# Antibody variants against a Mycenaceae CTAG/Pcc1 family protein

Target, a CTAG/Pcc1 family protein from Mycenaceae: MSSDPDWHTITIRIPFASAKHALIAMQAIQVDAELQPHAVKRTLSVEEDVLIATFDTLTVRLARLTVNSFLENVDLVVRTLQEFGPQADHRPS

Starting antibody Fv, with heavy and light chains each numbered sequentially: VH: QVQLQQWGAGLLKPSETLSLTCAVYGGSLRGYGWSWIRQPPGKGLEWIGEIYRGGTAFYNPSLKSRVTMSVDTSKNQFSLKVSSVTAADTAVYFCARLEYEEDGLDVWGKGTTVTVSS VL: QSVLTQPPSASGTPGQRVSISCSGSSSNIGSGPVWWYQQLPGTAPKLLIFTNNKRPSGVPDRFSGSKSGTSASLAISGLRSEDEADYYCAAEDKILEVDVFGTGTKVTVL

This is the structural model for those sequences.
């Protein structure tokens, strides 16, 4: 961040059960556009089974807001994945 | 329209614990920060801290040892406790919503006057 | 203790322009955005200006904000009797790790 005005950077790493689950979570979260692109820059990526989110924000308060919103979204995605669970659990018995 | 309604005991003795609650109507706790701010008589505003729906809280360092915030998601409420109060804690206490589009406190409760006698 | 200093009062006649200064430091105004809040007598504060110079919906364009270096300013043009209130600047202090408010300015409309 060359010559920028004192931006704050936070990186969050969230492990998932598989790379596929991490990719699904990234895709679901990427759909939501950042409402303050001039004050928040969000980068999402997946390495193996880990979702990585990097936030650059103008204030620590905005970092808290965006990180907590992201974590709430991750929680929602995880609950959704658990609810529609692996198709293997629907085996005939 | 989101509205904040707040309540709690307004008269305390030194060493007691201040306990205030703020209920959120017409909106969700999700996606916002939830703040407490106080204003001593005839003085300016002081940020106490903020809490998020998941229970994570951040406190003003000058008050951190005495302050606890909590969230009750089933009641759509958040709360403030300040232990070991003294006359210096006499103030009007406001709850407020931290909204990220403006990165500001866009909805406020009406305030609760707290007096610590002595 | 306040880290943002404002004049205790300012006054003007209807139609005039009033400016309120807010003096901070490199750890707050000098390194981040500034907010302004209006507090009418006996009421809670209301967000007036965000991110230095932006107005929330419903705030008239006669309110404007600016910052330069470690100082910020709120200007009220076309002063009206309903503008009589206390005005507070606010910023994040990155060293103290706290949101700070200014000392407040009481605007009186003559």
């Amino acid at each position: 961040m060359s010559s920028d005005p004192d931006w704050h950077t936070i990186t969050i790493r969230i492990p998932f059960a598989s790379a596929k689950h991490a990719l699904i979570a990234m895709q679901a979260i990427q759909v939501d556009a950042e409402l303050q692109p001039h004050a928040v820059k969000r980068t999402l990526s997946v390495e193996e089974d880990v979702l990585i989110a990097t936030f650059d924000t103008l204030t620590v308060r905005l970092a808290r807001l965006t990180v907590n919103s992201f974590l709430e979204n991750v929680d929602l995605v995880v609950r959704t994945l658990q609810e529609f669970g692996p198709q293997a659990d629907h085996r005939p018995s | 329209q989101v509205q904040l309604q707040q309540w709690g005991a307004g008269l305390l003795k030194p060493s007691e614990t201040l306990s205030l609650t703020c209920a959120v109507y017409g909106g969700s706790l999700r996606g916002y920060g939830w703040s407490w701010i106080r204003q001593p008589p005839g003085k300016g505003l002081e940020w106490i801290g903020e809490i998020y729906r998941g229970g994570t809280a951040f406190y003003n360092p000058s008050l951190k040892s005495r302050v606890t915030m909590s969230v009750d998601t089933s009641k759509n409420q958040f709360s403030l406790k300040v232990s070991s109060v003294t006359a210096a804690d006499t103030a009007v206490y406001f709850c407020a919503r931290l909204e990220y589009e403006e990165d500001g406190l866009d909805v406020w409760g009406k305030g609760t006057t707290v007096t610590v006698s002595s | 203790q306040s880290v943002l200093t404002q004049p205790p009062s300012a006054s003007g006649t209807p139609g005039q322009r009033v400016s309120i200064s807010c003096s901070g430091s490199s750890s707050n105004i000098g390194s981040g955005p500034v907010w302004w809040y209006q507090q009418l007598p006996g009421t809670a504060p209301k967000l007036l200006i965000f991110t230095n110079n932006k107005r929330p919906s419903g705030v008239p364009d006669r309110f404007s904000g600016s910052k330069s270096g470690t100082s910020a300013s709120l200007a009220i043009s076309g002063l009206r009797s309903e503008d009589e209130a206390d005005y507070y600047c606010a910023a994040e202090d990155k060293i103290l790790e706290v949101d700070v408010f200014g000392t407040g300015t009481k605007v009186t409309v003559l």

All structures and outcomes here are computed, not measured by experiment.

## Variant 1

Heavy F58 rests against target R64, and heavy L98 against target R61 and L65. Is heavy F58I/L98F an upgrade over the starting design?

Result: No, it is a large predicted downgrade, and the start remains the incumbent. No reliable pose emerges, so crowding by the larger F98 is only a guess.

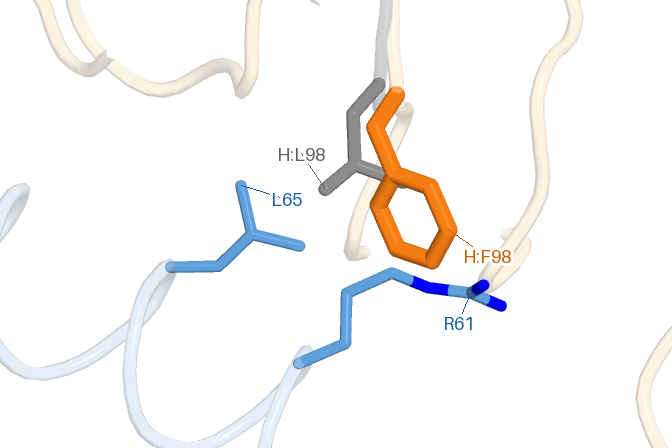
Heavy L98F beside target R61 and L65, with the old side chain gray, the new one orange and target residues blue. Here and below, any dashes link polar atoms that lie close in one sampled model; the text follows the consensus of the predictions, so the two can differ.

## Variant 2

Heavy D103 salt-bridges target R61, hydrogen-bonds to T59 and touches L62; light K94 bonds to target L58's backbone. How would binding shift with heavy D103T and light K94S?

Result: It would probably not shift. The antibody repositions, with heavy T103 against target A39 and L58. Heavy E50 switches its salt bridge from target R64 to R61, perhaps compensating for the missing acid.

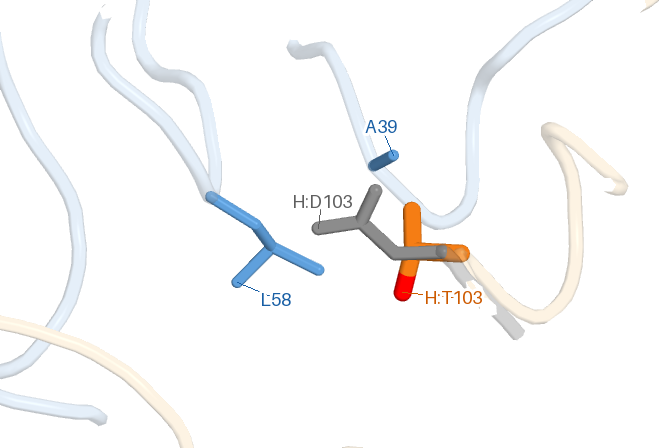
Heavy D103T with target A39 and L58.

## Variant 3

Heavy R30 bonds to target E72's backbone, light K54 grazes target H38, and light E92 bonds to the target backbone at V60 and R61. Is heavy R30Q with light K54V/E92D likely to make the binder stickier?

Result: No, likely unchanged. Light D92 keeps both backbone hydrogen bonds, suggesting that a shorter acid can serve here.

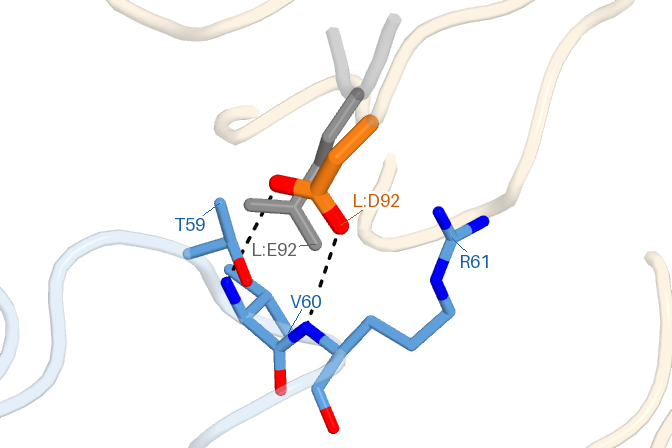
Light E92D with target T59, V60 and R61.

## Variant 4

Heavy G31's backbone bonds to target E72, while light E92 engages target T59, V60 and R61. Is heavy G31R with light E92R a stronger or weaker binder than the incumbent?

Result: Much weaker, by prediction, with no dependable pose. Arginine cannot accept hydrogen bonds as glutamate does and may repel target R61, though either swap could be responsible.

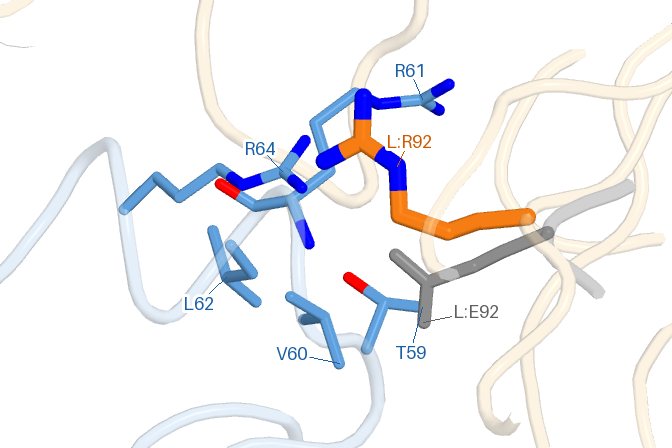
Light E92R with target T59, V60, R61, L62 and R64.

## Variant 5

Heavy E50 and light D99 salt-bridge target R64 and R61 respectively; heavy Y52 lies across target R64, L65 and N68. Does heavy E50W/Y52R with light D99W strengthen, weaken or preserve binding?

Result: It weakens it greatly, by this computed estimate. The pose is uncertain, but removing two acids and adding a positive charge probably suits these arginines poorly.

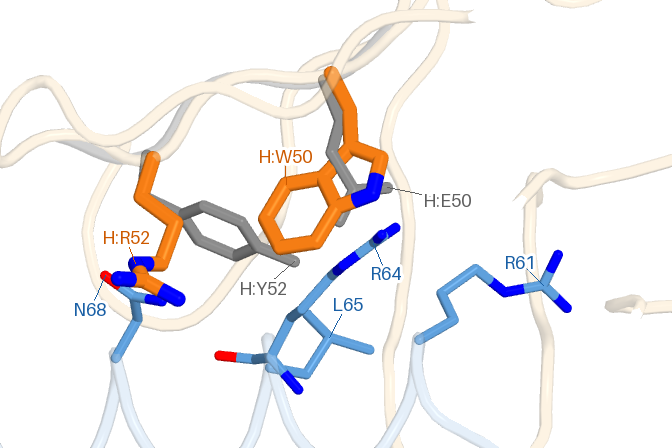
Heavy E50W/Y52R with target R61, R64, L65 and N68.

## Variant 6

Heavy R30 and light K94 bond to the target backbone at E72 and L58 respectively; heavy F58 touches target R64. Is heavy R30Y/F58Q with light K94Y an upgrade?

Result: No, it is a predicted downgrade. Losing the ring against target R64 may matter, but there is no trustworthy pose to check.

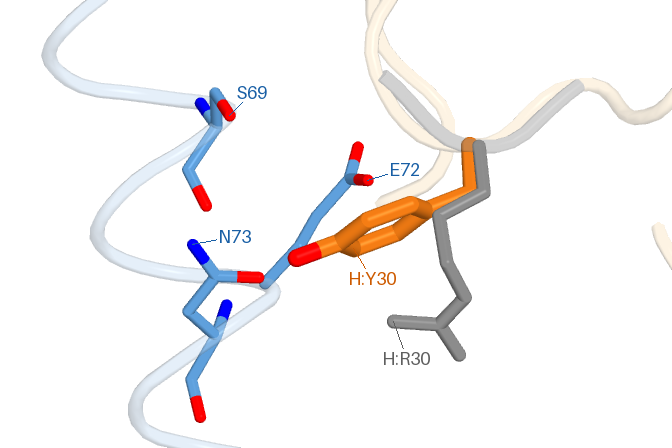
Heavy R30Y with target S69, E72 and N73.

## Variant 7

Heavy L98 and Y100 both contact target L65, which heavy E99 only grazes; they also reach target R61 and L35 respectively. How would binding shift with heavy L98I/E99D/Y100D?

Result: It would likely weaken. The new contacts are uncertain, but a small acid plausibly makes a poor substitute for a ring between leucines.

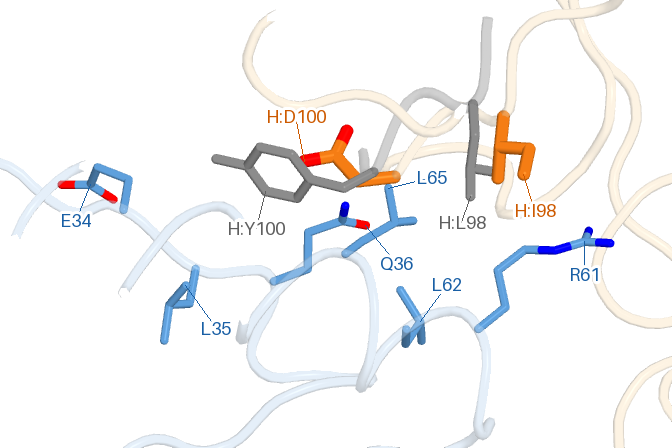
Heavy L98I/Y100D with target L35, Q36, R61 and L65.

## Variant 8

Heavy F58, in CDR-H2, leans on target R64. Is heavy F58Y likely to make the binder stickier?

Result: Yes, it is predicted to be far stickier and becomes the incumbent. The ring stays against target R64 while the added hydroxyl hydrogen-bonds to N68, one helical turn away. Gaining a bond without sacrificing packing probably explains the improvement.

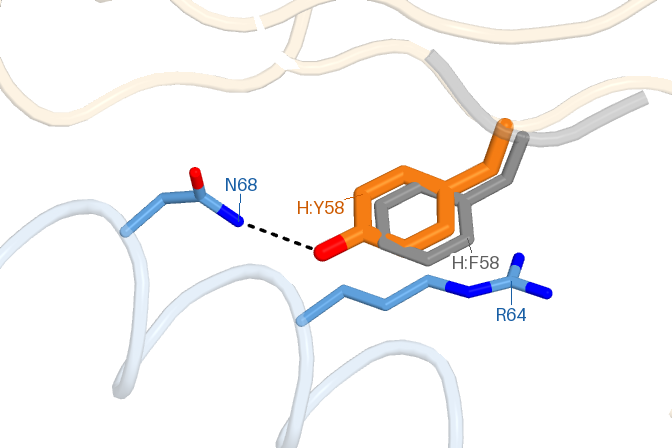
Heavy F58Y with target R64 and N68.

## Variant 9

Heavy G33 skims target L65, and heavy Y58 contacts target R64 and N68. Is heavy G33A/Y58F a stronger or weaker binder than the incumbent?

Result: Far weaker, as modelled. Heavy A33 adds little contact, and F58 loses the bond to target N68. Given variant 8, the missing hydroxyl is the likely cause.

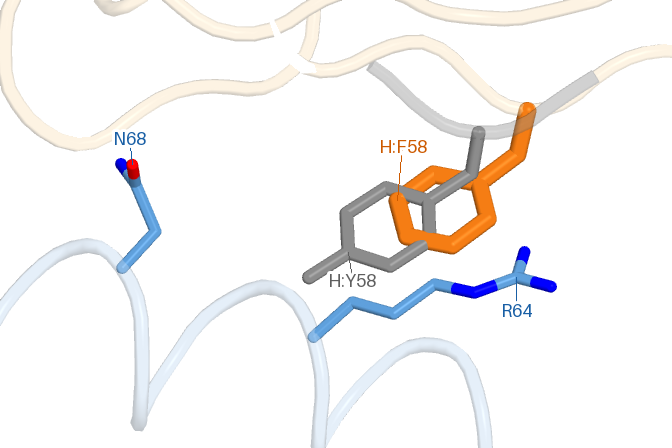
Heavy Y58F with target R64 and N68.

## Variant 10

Heavy Y52 covers R64, L65 and N68 on the target helix. Does heavy Y52P strengthen, weaken or preserve binding?

Result: It weakens it sharply, by this prediction. Proline hardly reaches the helix, and heavy G31, Y58 and Y100 lose hydrogen bonds to target E72, N68 and E34 respectively. The ring probably helps seat the surrounding loops, and proline may also distort CDR-H2.

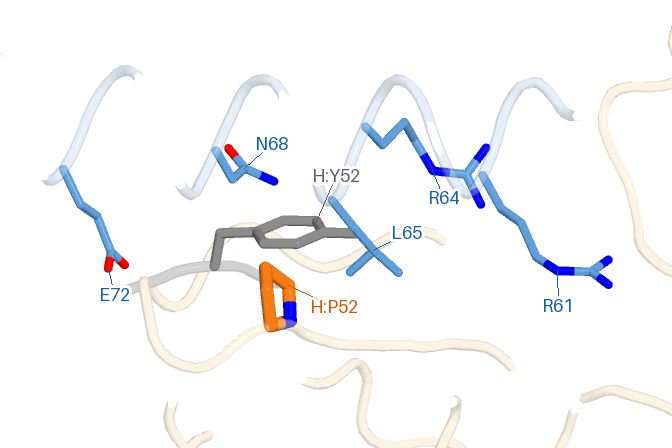
Heavy Y52P with target R61, R64, L65, N68 and E72.

## Variant 11

Heavy G54 scarcely meets target E72; heavy E101 touches target L35 and bonds through its backbone to Q36. Is heavy G54R/E101L an upgrade over the incumbent?

Result: Yes, it is a predicted upgrade, and both swaps carry forward. Heavy R54 lies along target L71 and E72 and salt-bridges D75, while heavy L101 keeps the backbone bond. Positive charge plausibly suits this acidic stretch, though neither swap is tested alone.

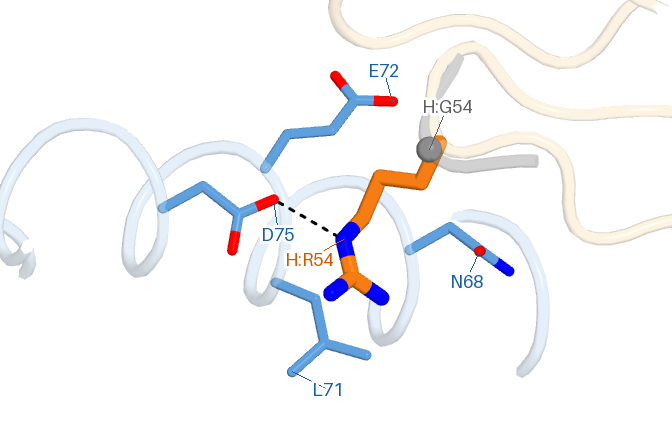
Heavy G54R with target N68, L71, E72 and D75.

## Variant 12

Heavy E99 only brushes target L65, as light S31 does target D6. How would binding shift with heavy E99T and light S31R?

Result: It would probably not shift, so neither swap is kept. Light R31 gains packing and a backbone-to-backbone bond with target D6, a contact perhaps too peripheral to matter.

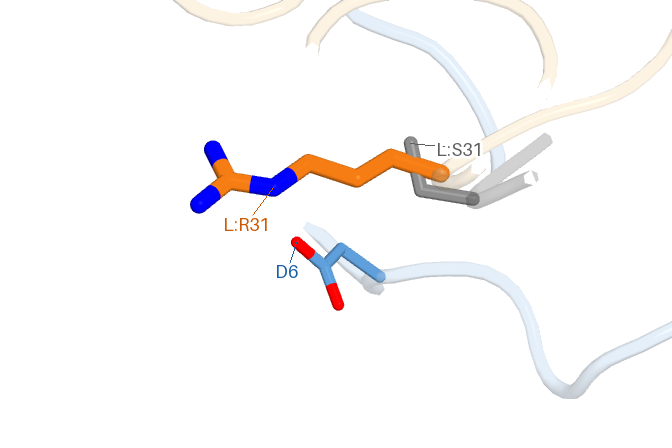
Light S31R with target D6.

## Variant 13

Heavy D103 and light D99 both salt-bridge target R61; heavy D103 and light P33 also contact target T59. Is heavy D103E with light P33N/D99E likely to make the binder stickier?

Result: Yes, it is expected to be stickier, and all three swaps join the incumbent. Both salt bridges persist, and heavy E103 hydrogen-bonds to target Q36 instead of T59. Light N33 makes no lasting contact, and heavy L101 loses its backbone bond. The longer acids may fit better around target R61, but the credit cannot be divided.

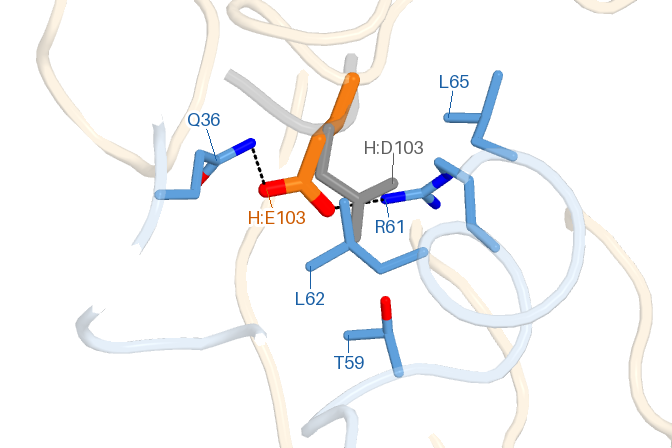
Heavy D103E with target Q36, T59, R61, L62 and L65.

## Variant 14

Heavy R54 pairs with target D75, heavy Y100 contacts target E34, Q36, L62 and L65, and light K94 bonds to target L58. Is heavy R54S/Y100H with light K94R a stronger or weaker binder?

Result: Much weaker, by prediction. Heavy S54 bonds to target N68, which heavy Y58 releases, and heavy H100 retains only target L65. Lost packing and the lost D75 bridge probably outweigh new bonds to target D6 and E72.

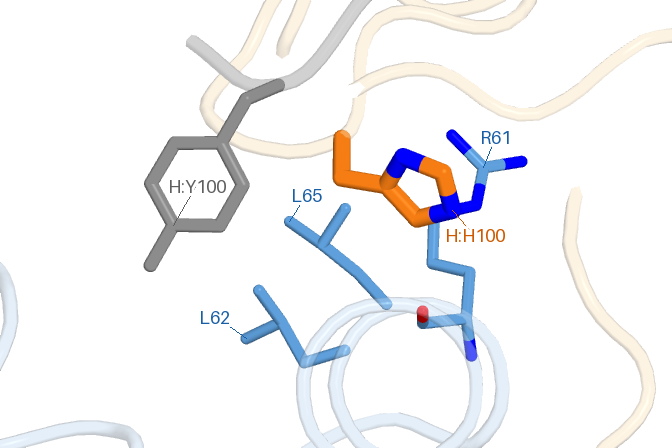
Heavy Y100H with target R61, L62 and L65.

## Variant 15

Heavy G31's backbone bonds to target E72, while heavy E50 now only grazes target R64. Does heavy G31N/E50W strengthen, weaken or preserve binding?

Result: It weakens it greatly, by this computed estimate, leaving no reliable pose. Both swaps add bulk, so lack of room is one possible reason.

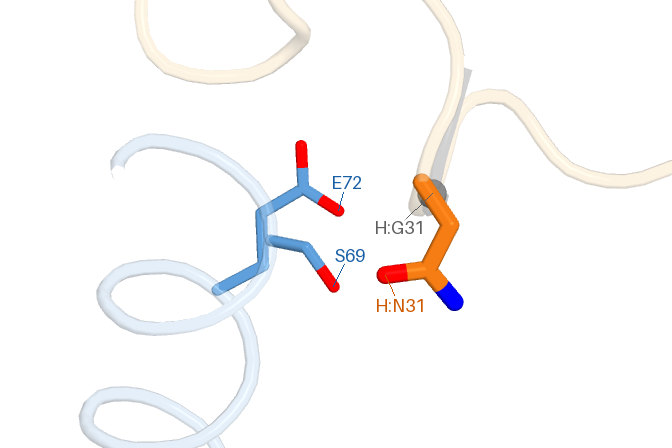
Heavy G31N with target S69 and E72.

## Variant 16

Heavy G33 and E50 lightly touch target L65 and R64 respectively; heavy Y100 spans the target's E34–Q36 loop and the helix. Is heavy G33K/E50D/Y100N an upgrade?

Result: No, it is a large predicted downgrade. With the pose unresolved, the missing ring and a crowded lysine are both plausible causes.

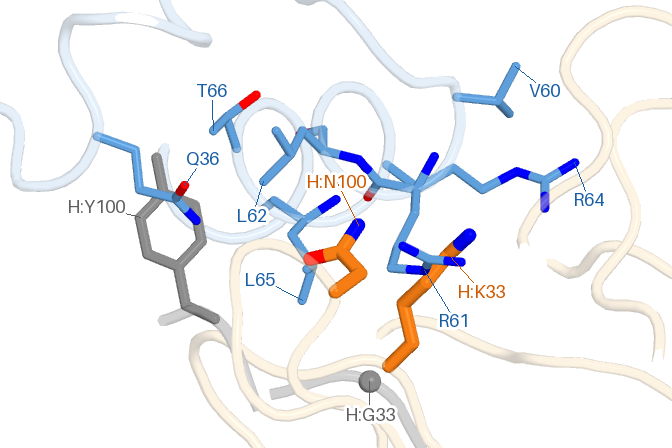
Heavy G33K/Y100N with target Q36, R61, L62, R64 and L65.

## Variant 17

Light K94 bonds to target L58's backbone; light E97 touches target V60 and bonds through its own backbone to R64. How would binding shift with light K94E/E97S?

Result: It would probably not shift, and the incumbent stays. Light E94 finds a replacement hydrogen bond with target H8, and light S97 keeps the backbone bond, which may explain the tolerance.

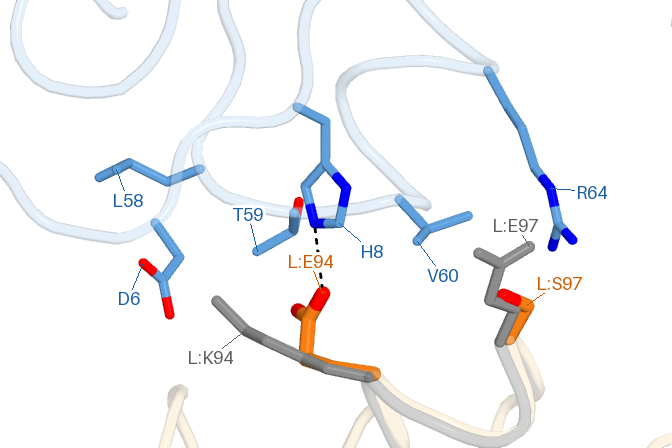
Light K94E/E97S with target H8, L58, V60 and R64.

## What this target wants from a binder

The best design is variant 13, predicted to bind far better than the start. It carries heavy G54R/F58Y/E101L/D103E and light P33N/D99E.

Final sequence: VH: QVQLQQWGAGLLKPSETLSLTCAVYGGSLRGYGWSWIRQPPGKGLEWIGEIYRRGTAYYNPSLKSRVTMSVDTSKNQFSLKVSSVTAADTAVYFCARLEYLEEGLDVWGKGTTVTVSS VL: QSVLTQPPSASGTPGQRVSISCSGSSSNIGSGNVWWYQQLPGTAPKLLIFTNNKRPSGVPDRFSGSKSGTSASLAISGLRSEDEADYYCAAEDKILEVEVFGTGTKVTVL

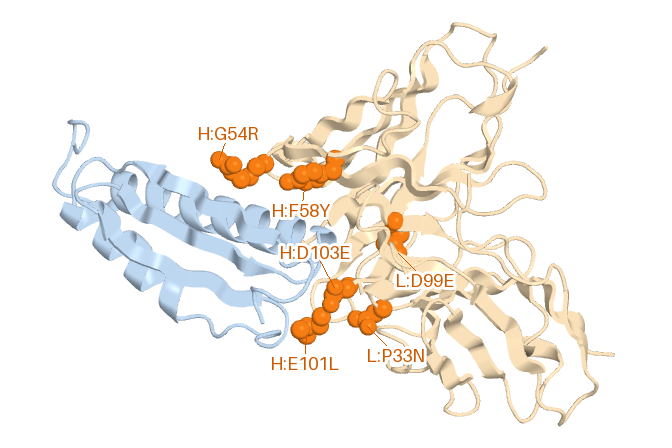
The final complex, with the target pale blue, the binder pale orange and side chains that differ from the start as orange spheres.

The predictions favor a binder that follows the changing chemistry of the target helix from V60 to D75. At its basic end, they favor acids: glutamates at heavy 103 and light 99 for target R61, and glutamate or aspartate at light 92 for the nearby backbone. At its acidic end, they favor arginine at heavy 54, reaching target D75.

Between these ends, they favor tyrosines at heavy 52, 58 and 100, with leucine at heavy 98. Together these cover target L62, R64 and L65 and hydrogen-bond to N68, E34 and Q36. Only heavy Y52 and Y58 are supported by single swaps; the other preferences are inferred from combinations.

Light 94 and 97 appear tolerant. The predictions argue against removing the central rings or the heavy Y58 hydroxyl and, less certainly, against positive charge near target R61 and R64 or added bulk at heavy 31, 33 and 50.